The surface our binder covered was mostly helical: a stretch near the start of the target's chain, a helix and adjoining loop near its end, and a small patch from the middle. That target was a DUF2267 domain-containing protein from Rhodospirillaceae, and the binder was a nanobody of 114 residues. The structures were all computed, and each effect on binding was judged by a model rather than measured.

Here is the target sequence: MSVTGLRVFDETLQLTHSWLKDLMQRLDWDNRQDAYAALRAVLHALRDRMSVDEAAQLGAQLPMLIRGFYYEGWHPAHKPLKERHKAQFFDHVGREMRRDGNFDPEPVVEAVFELLADRVSVGEIDDIKGLLPAELKALWPA

And here is the starting nanobody: QVQLVESGGGLVQVGGSLRLSCVVSGSILSDYIMGWYRQAPGKRREMVADILGSGRTHYAGSVKGRFTISRDNAKKTSYLQMNNVKPEDTGVYYCRLISIDVYWGQGTQVTVSS

Structure prediction before any mutation:
């Protein structure tokens, strides 16, 4: 039975909850708000280091609700960011999650990359990896 | 309960053709992604092709131009047309479905002989 009265809304909610649950399982976390913050932060860091075309193509494969917060705050005219090293990517994620300097974002980034690699077509993921420098490409599952 | 059943595998001569099918049963989302993967002995499972609900396709470089993925949404079926097969195409071929969760089929063996 439809919760919202519109199938497409019900489906994006179901799919978004599925992605957050999957991410929580990969991280062994029990706080959905933290999983949301992690997913949002890594997607923003990734989005901002991709070409406009690739960012849009990834967005097309995200659940509709996830796509919404993936685009939130995006300023495409200043992208891709020139700061491409792994440490800068990690700093971006940490700032987005509002964590102090003791936070290690690497497990979070790897878990989100694993999630994306499982949920987005592999052809799209291979295209994205081709845009990234070697140290960021290495964070993706083989 | 979602299930994926592959069929159409078997023995095929080098340069020949084979068509694999994957039928999805059970309740799935309106928009879903189907794909084909393969695993050769001693190697890890690799992507062969995928197809989005929109019809957009991606192919591994090693099969581009020789293999064609397609789908029939009314039958919830994905097809992999394998043309001009080579010995390196030998392996177990798995259907993959991305819906509310990620689902895999049991695999179907393809063996390319000279």
């Amino acid at each position: 039975m439809s919760v919202t009265g519109l199938r497409v809304f019900d489906e994006t909610l179901q799919l978004t909850h599925s992605w957050l649950k999957d991410l929580m399982q990969r991280l062994d976390w029990d706080n959905r708000q933290d999983a949301y913050a992690a997913l949002r932060a890594v997607l923003h860091a990734l989005r901002d280091r991709m070409s406009v075309d690739e960012a849009a193509q990834l967005g097309a494969q995200l659940p509709m609700l996830i796509r919404g917060f993936y685009y939130e705050g995006w300023h495409p005219a200043h992208k891709p960011l020139k700061e491409r090293h792994k440490a800068q990517f990690f700093d971006h994620v940490g700032r987005e999650m509002r964590r102090d300097g003791n936070f290690d974002p690497e497990p979070v980034v790897e878990a989100v990359f694993e999630l994306l690699a499982d949920r987005v077509s592999v052809g799209e993921i291979d295209d994205i990896k081709g845009l990234l420098p070697a140290e960021l490409k290495a964070l993706w599952p083989a | 309960q979602v299930q994926l059943v592959e069929s159409g595998g078997g023995l095929v001569q080098v340069g020949g053709s084979l068509r694999l099918s994957c039928v999805v049963s059970g309740s799935i989302l309106s928009d879903y992604i189907m794909g084909w993967y393969r695993q050769a002995p001693g190697k890890r499972r690799e992507m062969v092709a995928d197809i989005l609900g929109s019809g957009r396709t991606h192919y591994a470089g090693s099969v581009k131009g020789r293999f064609t993925i397609s789908r029939d949404n009314a039958k919830k079926t994905s097809y992999l047309q394998m043309n001009n097969v080579k010995p390196e195409d030998t392996g177990v071929y798995y259907c993959r479905l991305i819906s509310i969760d990620v689902y895999w089929g049991q695999g179907t063996q393809v063996t390319v002989s000279s």

I'll number residues sequentially along each chain, without an antibody numbering scheme. At the outset, CDR1 lay against the target's Glu11 and Leu15. CDR2 and the framework residue Met47 covered target residues Ser121 to Gly123, with CDR2 also reaching Gln57 and Gln61. CDR3 spanned the target's Gln14, Ser18, Asp118 and Arg119. Each mutant was made from the best design so far and compared with it. I'll call that design the reference.

We begin in CDR1 with L29P. The binder's Leu29 rested against the target's Glu11 and Leu15. Predicted affinity fell, and the model could no longer place the nanobody reliably. Proline restricts the backbone and lacks an amide hydrogen, so it may have distorted the loop as well as removing the reach of a longer hydrophobic side chain.

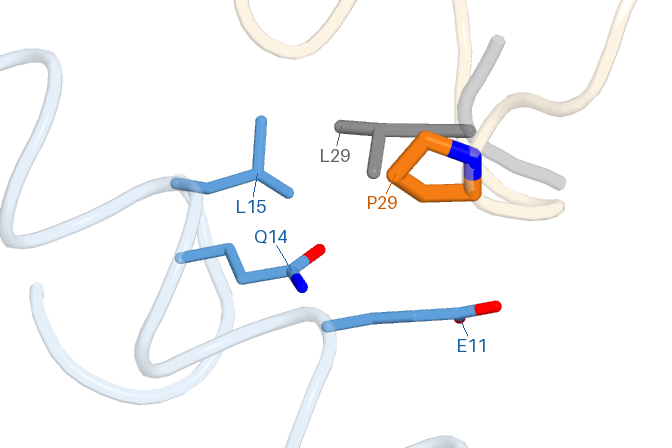
L29P with target residues Glu11, Gln14 and Leu15, showing the old side chain in gray, the new one in orange and the target's residues in blue. These views use one predicted model apiece and draw its polar contacts as dashes; a bond that most other predictions lack is treated as absent in the text.

S99N changed a CDR3 serine that only grazed the target's Leu15 and Arg119. Predicted affinity stayed about level, so the reference stood. Asparagine grazed the same residues, although the binder's Asp101 lost its hydrogen bond to the target's Ser18. A position this peripheral could apparently accept another small, neutral, polar residue.

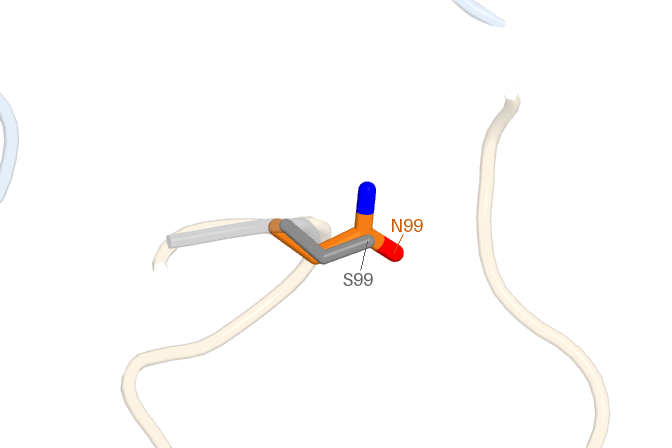
S99N, with no target residue close enough to be drawn.

Also in CDR3, we had R96E. The binder's Arg96 lay against the target's Asp118, forming a salt bridge with its side chain and a hydrogen bond to its backbone. This mutant was expected to be a far weaker binder, and it had no dependable docked arrangement. Glutamate could not donate that hydrogen bond, and it probably brought one negative charge up against another.

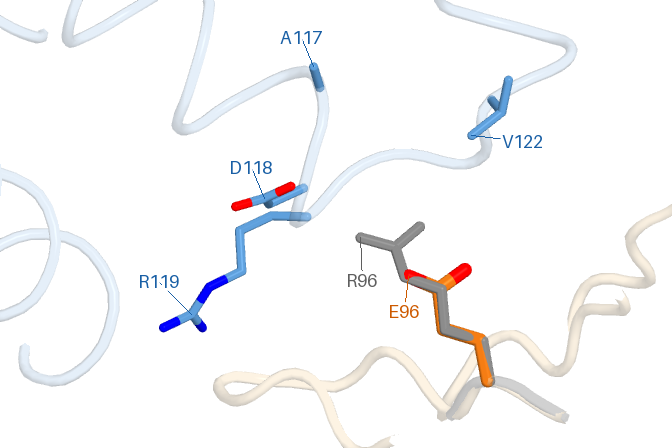
R96E laid onto the earlier design's pose, with target residues Ala117, Asp118, Arg119 and Val122.

Over in CDR2, D50N replaced an aspartate that touched the target's Ser121 and hydrogen-bonded to the backbone of Val122 and Gly123. Predicted affinity fell steeply, leaving no trustworthy complex to inspect. Notice how similar these side chains are in shape. A carboxylate offers two charged oxygens to backbone NH groups, whereas asparagine is neutral and trades one oxygen for a donor. That difference probably mattered at the start of the target's helix.

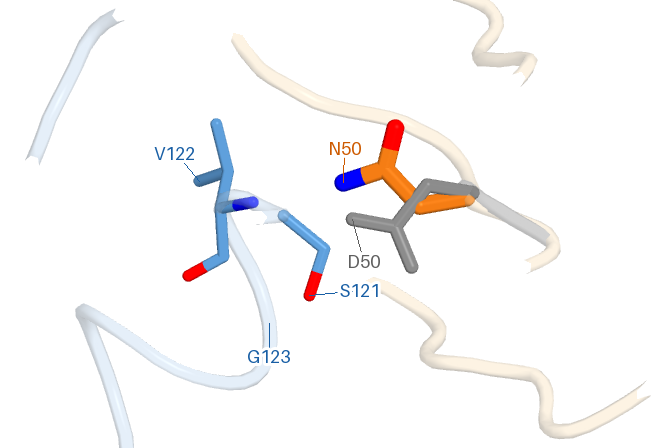
D50N laid onto the earlier design's pose, with target residues Ser121, Val122 and Gly123.

Next came S30D+S99N. The binder's Ser30 made a hydrogen bond to the target's Glu11, while Ser99 was our peripheral CDR3 serine. The pair was expected to be a weaker binder, and its placement was uncertain. Since S99N alone had made little difference, suspicion fell on S30D, which likely replaced a donor to Glu11 with a repelling charge.

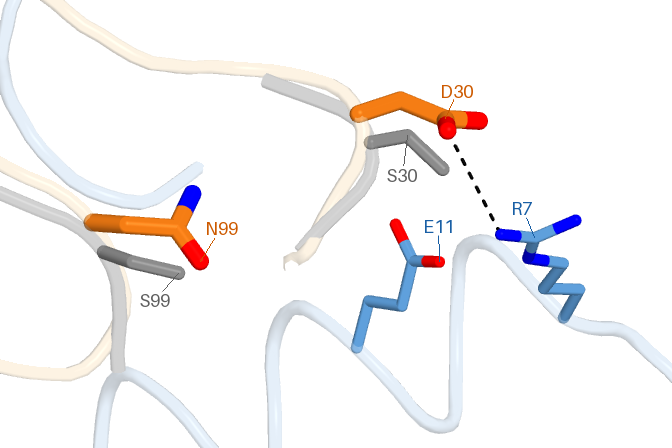
S30D+S99N, with target residues Arg7 and Glu11.

I98V shortened a CDR3 side chain that leaned on the target's Arg119. Predicted affinity rose, and this mutant became the reference. Valine kept the Arg119 contact, while the packing on the target's Ser121 shifted from the binder's Asp50 to its Leu52. Perhaps having one carbon fewer let the loops settle more comfortably, though the contacts gave no firm explanation.

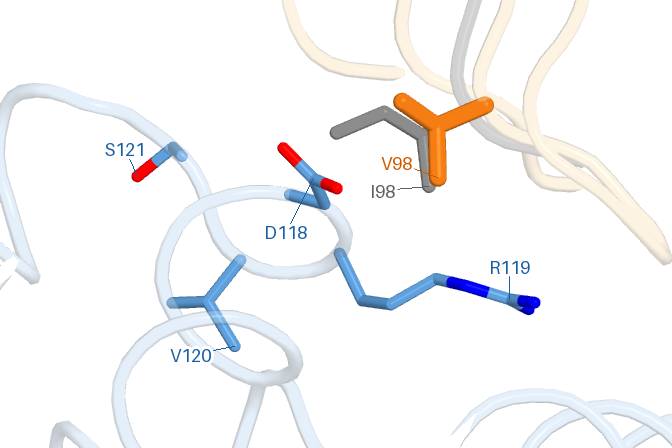
I98V, with target residues Asp118, Arg119, Val120 and Ser121.

I28V made the same exchange in CDR1, where the binder's Ile28 just brushed the target's Arg7. There was no appreciable change in predicted affinity, and the substitution was left behind. Valine had no lasting contact with the target, which suggested that the brush with Arg7 had contributed little.

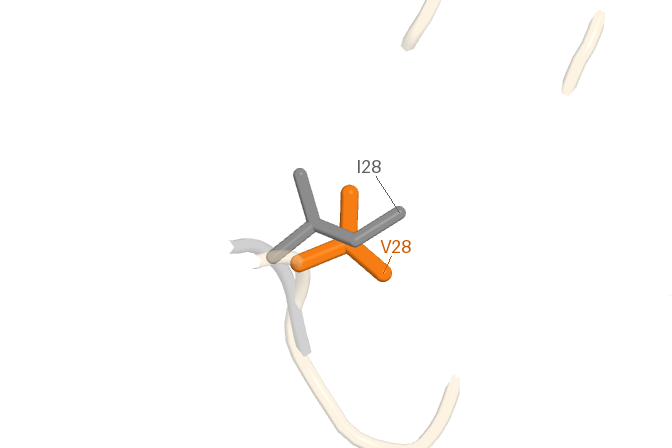
I28V, with no target residue close enough to be drawn.

Then came L52V, at a CDR2 leucine that now sat against the target's Ser121. This mutant was expected to be a stronger binder, so it took over as the reference. Yet valine made only a glancing contact with Ser121, and no new interaction appeared elsewhere. The contacts did not account for the gain.

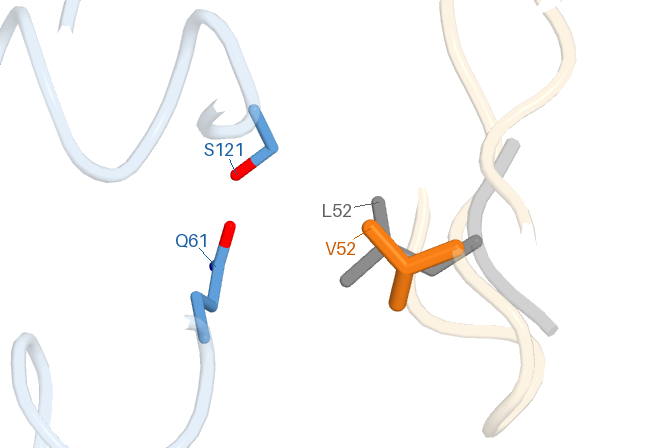
L52V, with target residues Gln61 and Ser121.

L29I+I33L swapped isomers at two CDR1 positions. The binder's Leu29 lay on the target's Glu11 and Leu15, and its Ile33 on Ser121. Predicted affinity rose again, and both substitutions were carried forward. Ile29 had no steady partner, but Leu33 reached the target's Val120 as well as Ser121. The binder's Tyr32 gained a hydrogen bond to Glu11, while its Ile100 lost some packing on Ser18. Moving the side-chain branches may have improved the fit of CDR1, but neither substitution could be credited separately.

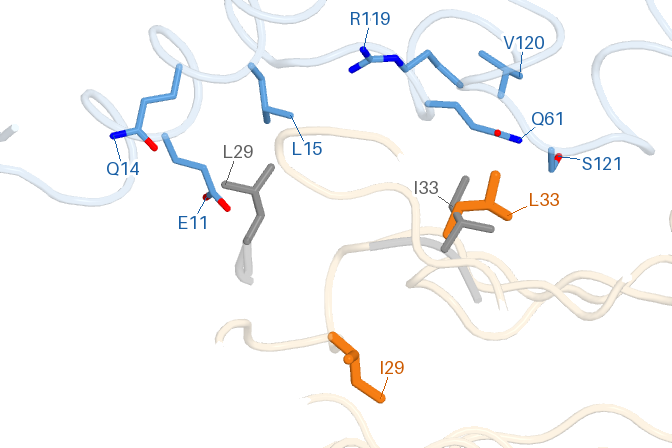
L29I+I33L, with target residues including Glu11, Leu15, Val120 and Ser121.

With S99E we returned to the binder's Ser99, still at the fringe of the target's Leu15 and Arg119. This time predicted affinity fell. Glutamate stayed at the fringe and formed no salt bridge with Arg119. The binder's Ile29 picked up contacts with Glu11 and Leu15, but Tyr32 lost its bond to Glu11. Given that asparagine had been tolerated, the added charge or length may have been the problem.

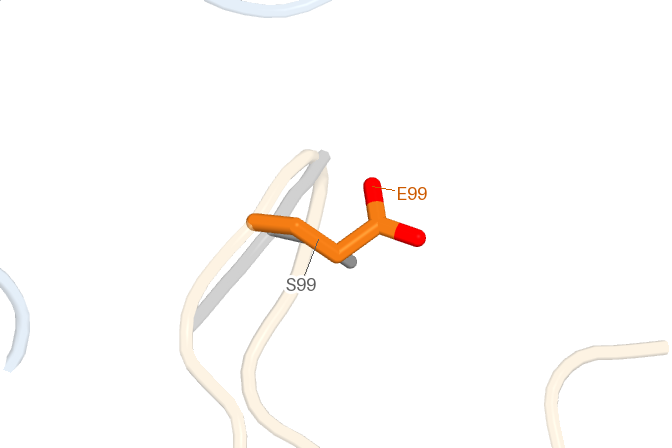
S99E, with no target residue close enough to be drawn.

L33Y+R56L involved two loops. The binder's Leu33 was seated on the target's Val120 and Ser121, and Arg56, in CDR2, by now only skimmed the target's Glu124. The mutant was expected to be a much weaker binder, and the model found no convincing way to dock it. Tyrosine may have been too bulky for its site, or losing a positive charge near Glu124 may have hurt. The pair could not distinguish these explanations.

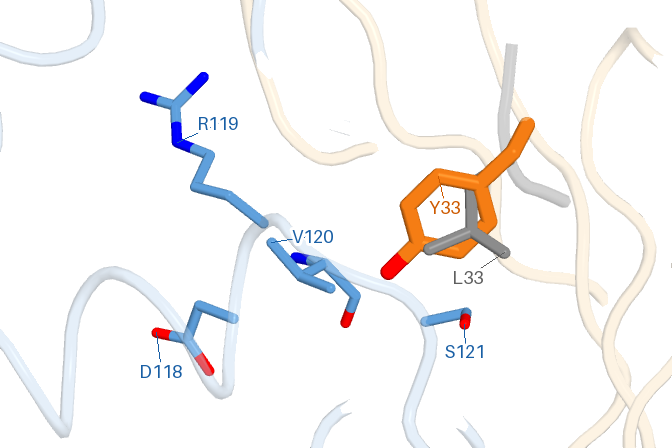
The L33Y substitution, with target residues Asp118, Arg119, Val120 and Ser121.

L33Q+H58N changed that same leucine along with the binder's His58, a CDR2 residue lying across the target's Val122 and Gly123. Predicted affinity dropped sharply. Gln33 kept only Ser121, and Asn58 kept only Gly123, so each had let go of a target valine. The binder also lost the bond from Tyr32 to Glu11 and a contact between Asp50 and Ser121. Poorer coverage of those hydrophobic valines was a plausible cause, though we could not divide the blame.

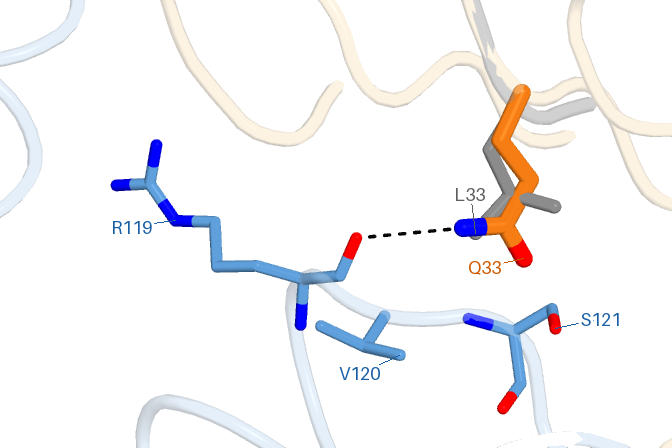
The L33Q substitution, with target residues Arg119, Val120 and Ser121.

Now consider Y32F+L33D+D50N. In the reference, Tyr32 hydrogen-bonded to the target's Glu11, Leu33 covered Val120 and Ser121, and Asp50 touched Ser121 while bonding to the backbone of Val122. A large fall in predicted affinity followed, with no well-defined complex. The mutant had lost the tyrosine hydroxyl, put a charge at a hydrophobic contact and repeated D50N. That substitution had been very costly alone, so it might have been enough here too.

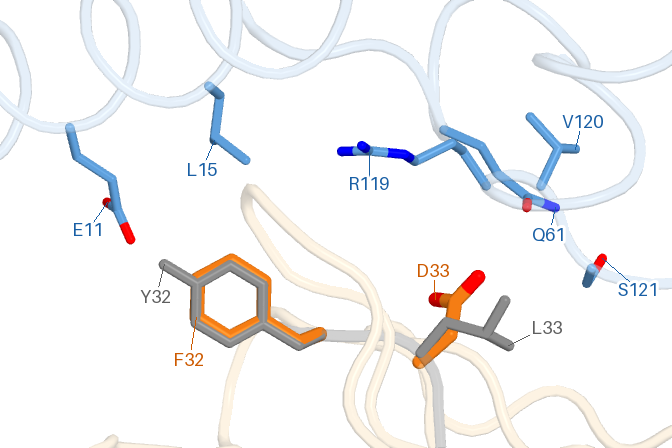
Y32F and L33D laid onto the earlier design's pose, with target residues including Glu11, Val120 and Ser121.

R56E changed only the binder's Arg56, with its faint contact to the target's Glu124. The result was expected to be a far weaker binder, and its position on the target was unresolved. Charges act beyond touching distance, so repulsion from Glu124 and its acidic neighbours was a reasonable explanation. A faint contact evidently did not mean that a position was free to vary.

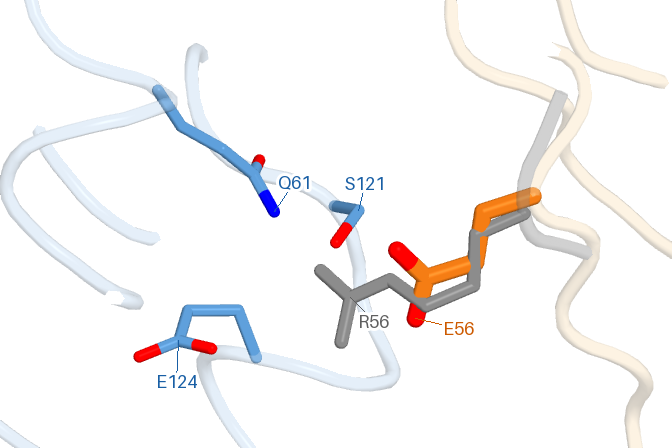
R56E laid onto the earlier design's pose, with target residues Gln61, Ser121 and Glu124.

R56Y+V98K+D101E altered that arginine near Glu124 together with two binder residues facing the target's Arg119: Val98, which rested on it, and Asp101, which formed a salt bridge with it. Predicted affinity fell a long way, and again no reliable arrangement emerged. Lysine may have repelled Arg119, the longer glutamate may have misplaced the bridging charge, and tyrosine removed the positive charge at position 56. Any of these could have contributed.

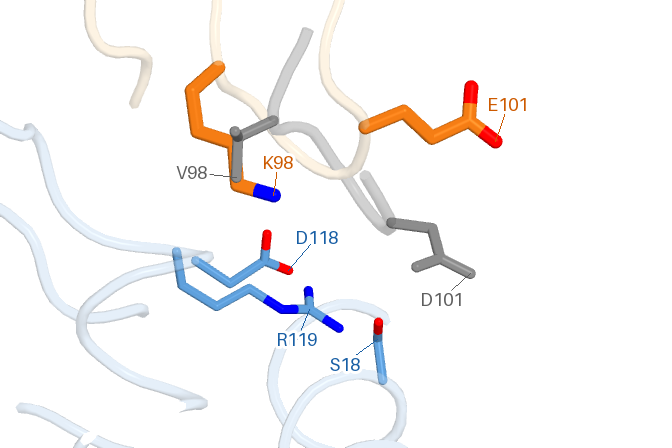
V98K and D101E, with target residues Ser18, Asp118 and Arg119.

D31N+V52L+R96K touched all three loops. The binder's Asp31 sat near the like-charged Glu11 of the target, Val52 lightly met Gln61 and Ser121, and Arg96 held Asp118 through a salt bridge and a backbone hydrogen bond. This mutant was expected to be a stronger binder and became the reference.

Asn31 made no persistent contact, the restored Leu52 packed against Gln61 and Ser121, and Lys96 kept the backbone bond without the salt bridge. In CDR1, Ile29 settled onto Glu11 and Leu15, and Ser30 gained a backbone hydrogen bond to Glu11 as Tyr32 lost its own bond there. Relief of repulsion may have helped, but no substitution was isolated. Since valine had earlier beaten leucine at position 52, the reversion may have depended on its new context or simply been carried along.

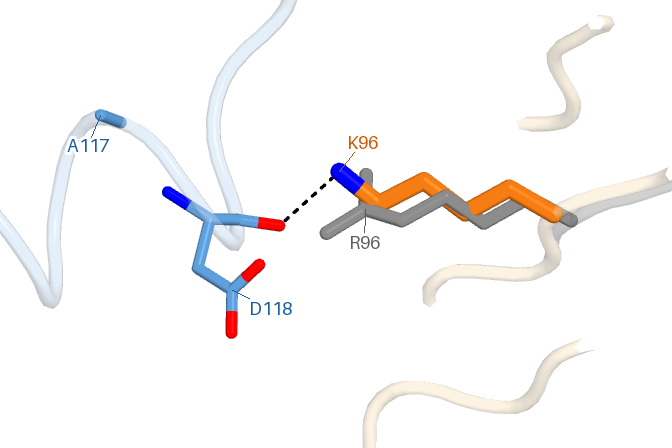
The R96K substitution, with target residues Ala117 and Asp118.

V102A trimmed a CDR3 valine that packed against the target's Asp118 and Arg119. Predicted affinity fell heavily, and the reference was retained. Alanine scarcely reached either residue, and the binder's Leu52 lost its contact with Ser121. Even charged residues have hydrocarbon portions to pack against, and valine's two methyl groups probably filled useful space there.

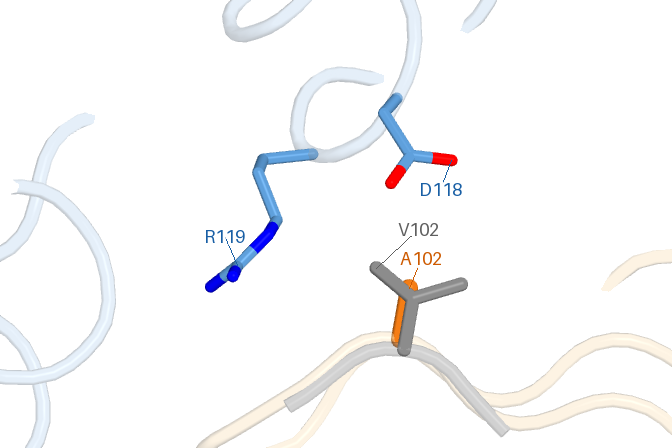
V102A, with target residues Asp118 and Arg119.

The best design overall was therefore the one reached with D31N+V52L+R96K. With position 52 back at leucine, it differed from the start by L29I+D31N+I33L+R96K+I98V. It was expected to be a far stronger binder than the starting nanobody, and the model placed its interface with confidence.

Here is its sequence: QVQLVESGGGLVQVGGSLRLSCVVSGSIISNYLMGWYRQAPGKRREMVADILGSGRTHYAGSVKGRFTISRDNAKKTSYLQMNNVKPEDTGVYYCKLVSIDVYWGQGTQVTVSS

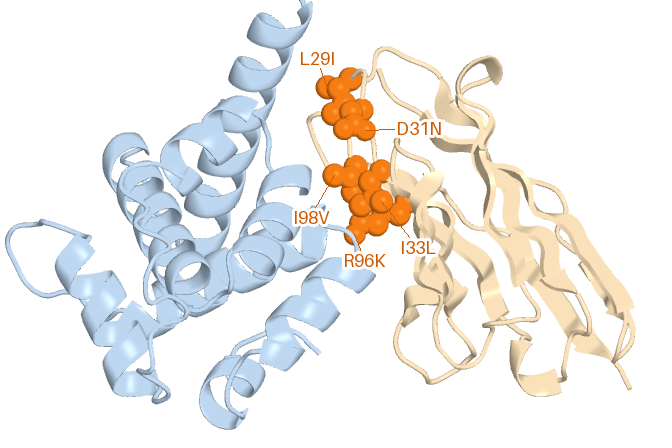
The final complex, with the target in pale blue, the binder in pale orange and the side chains that differ from the start as orange spheres.

So what did this target want from a binder? The predictions favored a close fit along its residues Asp118 to Gly123. On the binder, that meant aspartate at position 50 to accept backbone hydrogen bonds, and a positively charged donor at 96 facing Asp118, where lysine served without a salt bridge. Valines at 98 and 102 packed around Arg119, and Asp101 paired with its charge. Leu33, Met47, His58 and an aliphatic residue at 52 covered the rest of that stretch. Arginine at 56 was best retained, since every mutant that replaced it fared much worse.

On the target's Glu11-to-Ser18 helix, the favored design offered an aliphatic side chain at binder position 29, a serine donor at 30 and a neutral residue at 31. Its Ile100 supplied packing and backbone bonds, though that residue, like Met47, was never varied.

The predictions argued against proline at 29, asparagine at 50, alanine at 102 and acidic residues at 56, 96, 99 and probably 30. Aromatic or polar replacements at 33 looked unfavorable too, though only in combinations. Overall, they favored modest adjustments to hydrophobic shape, with negative charge kept away from the target's own acidic residues.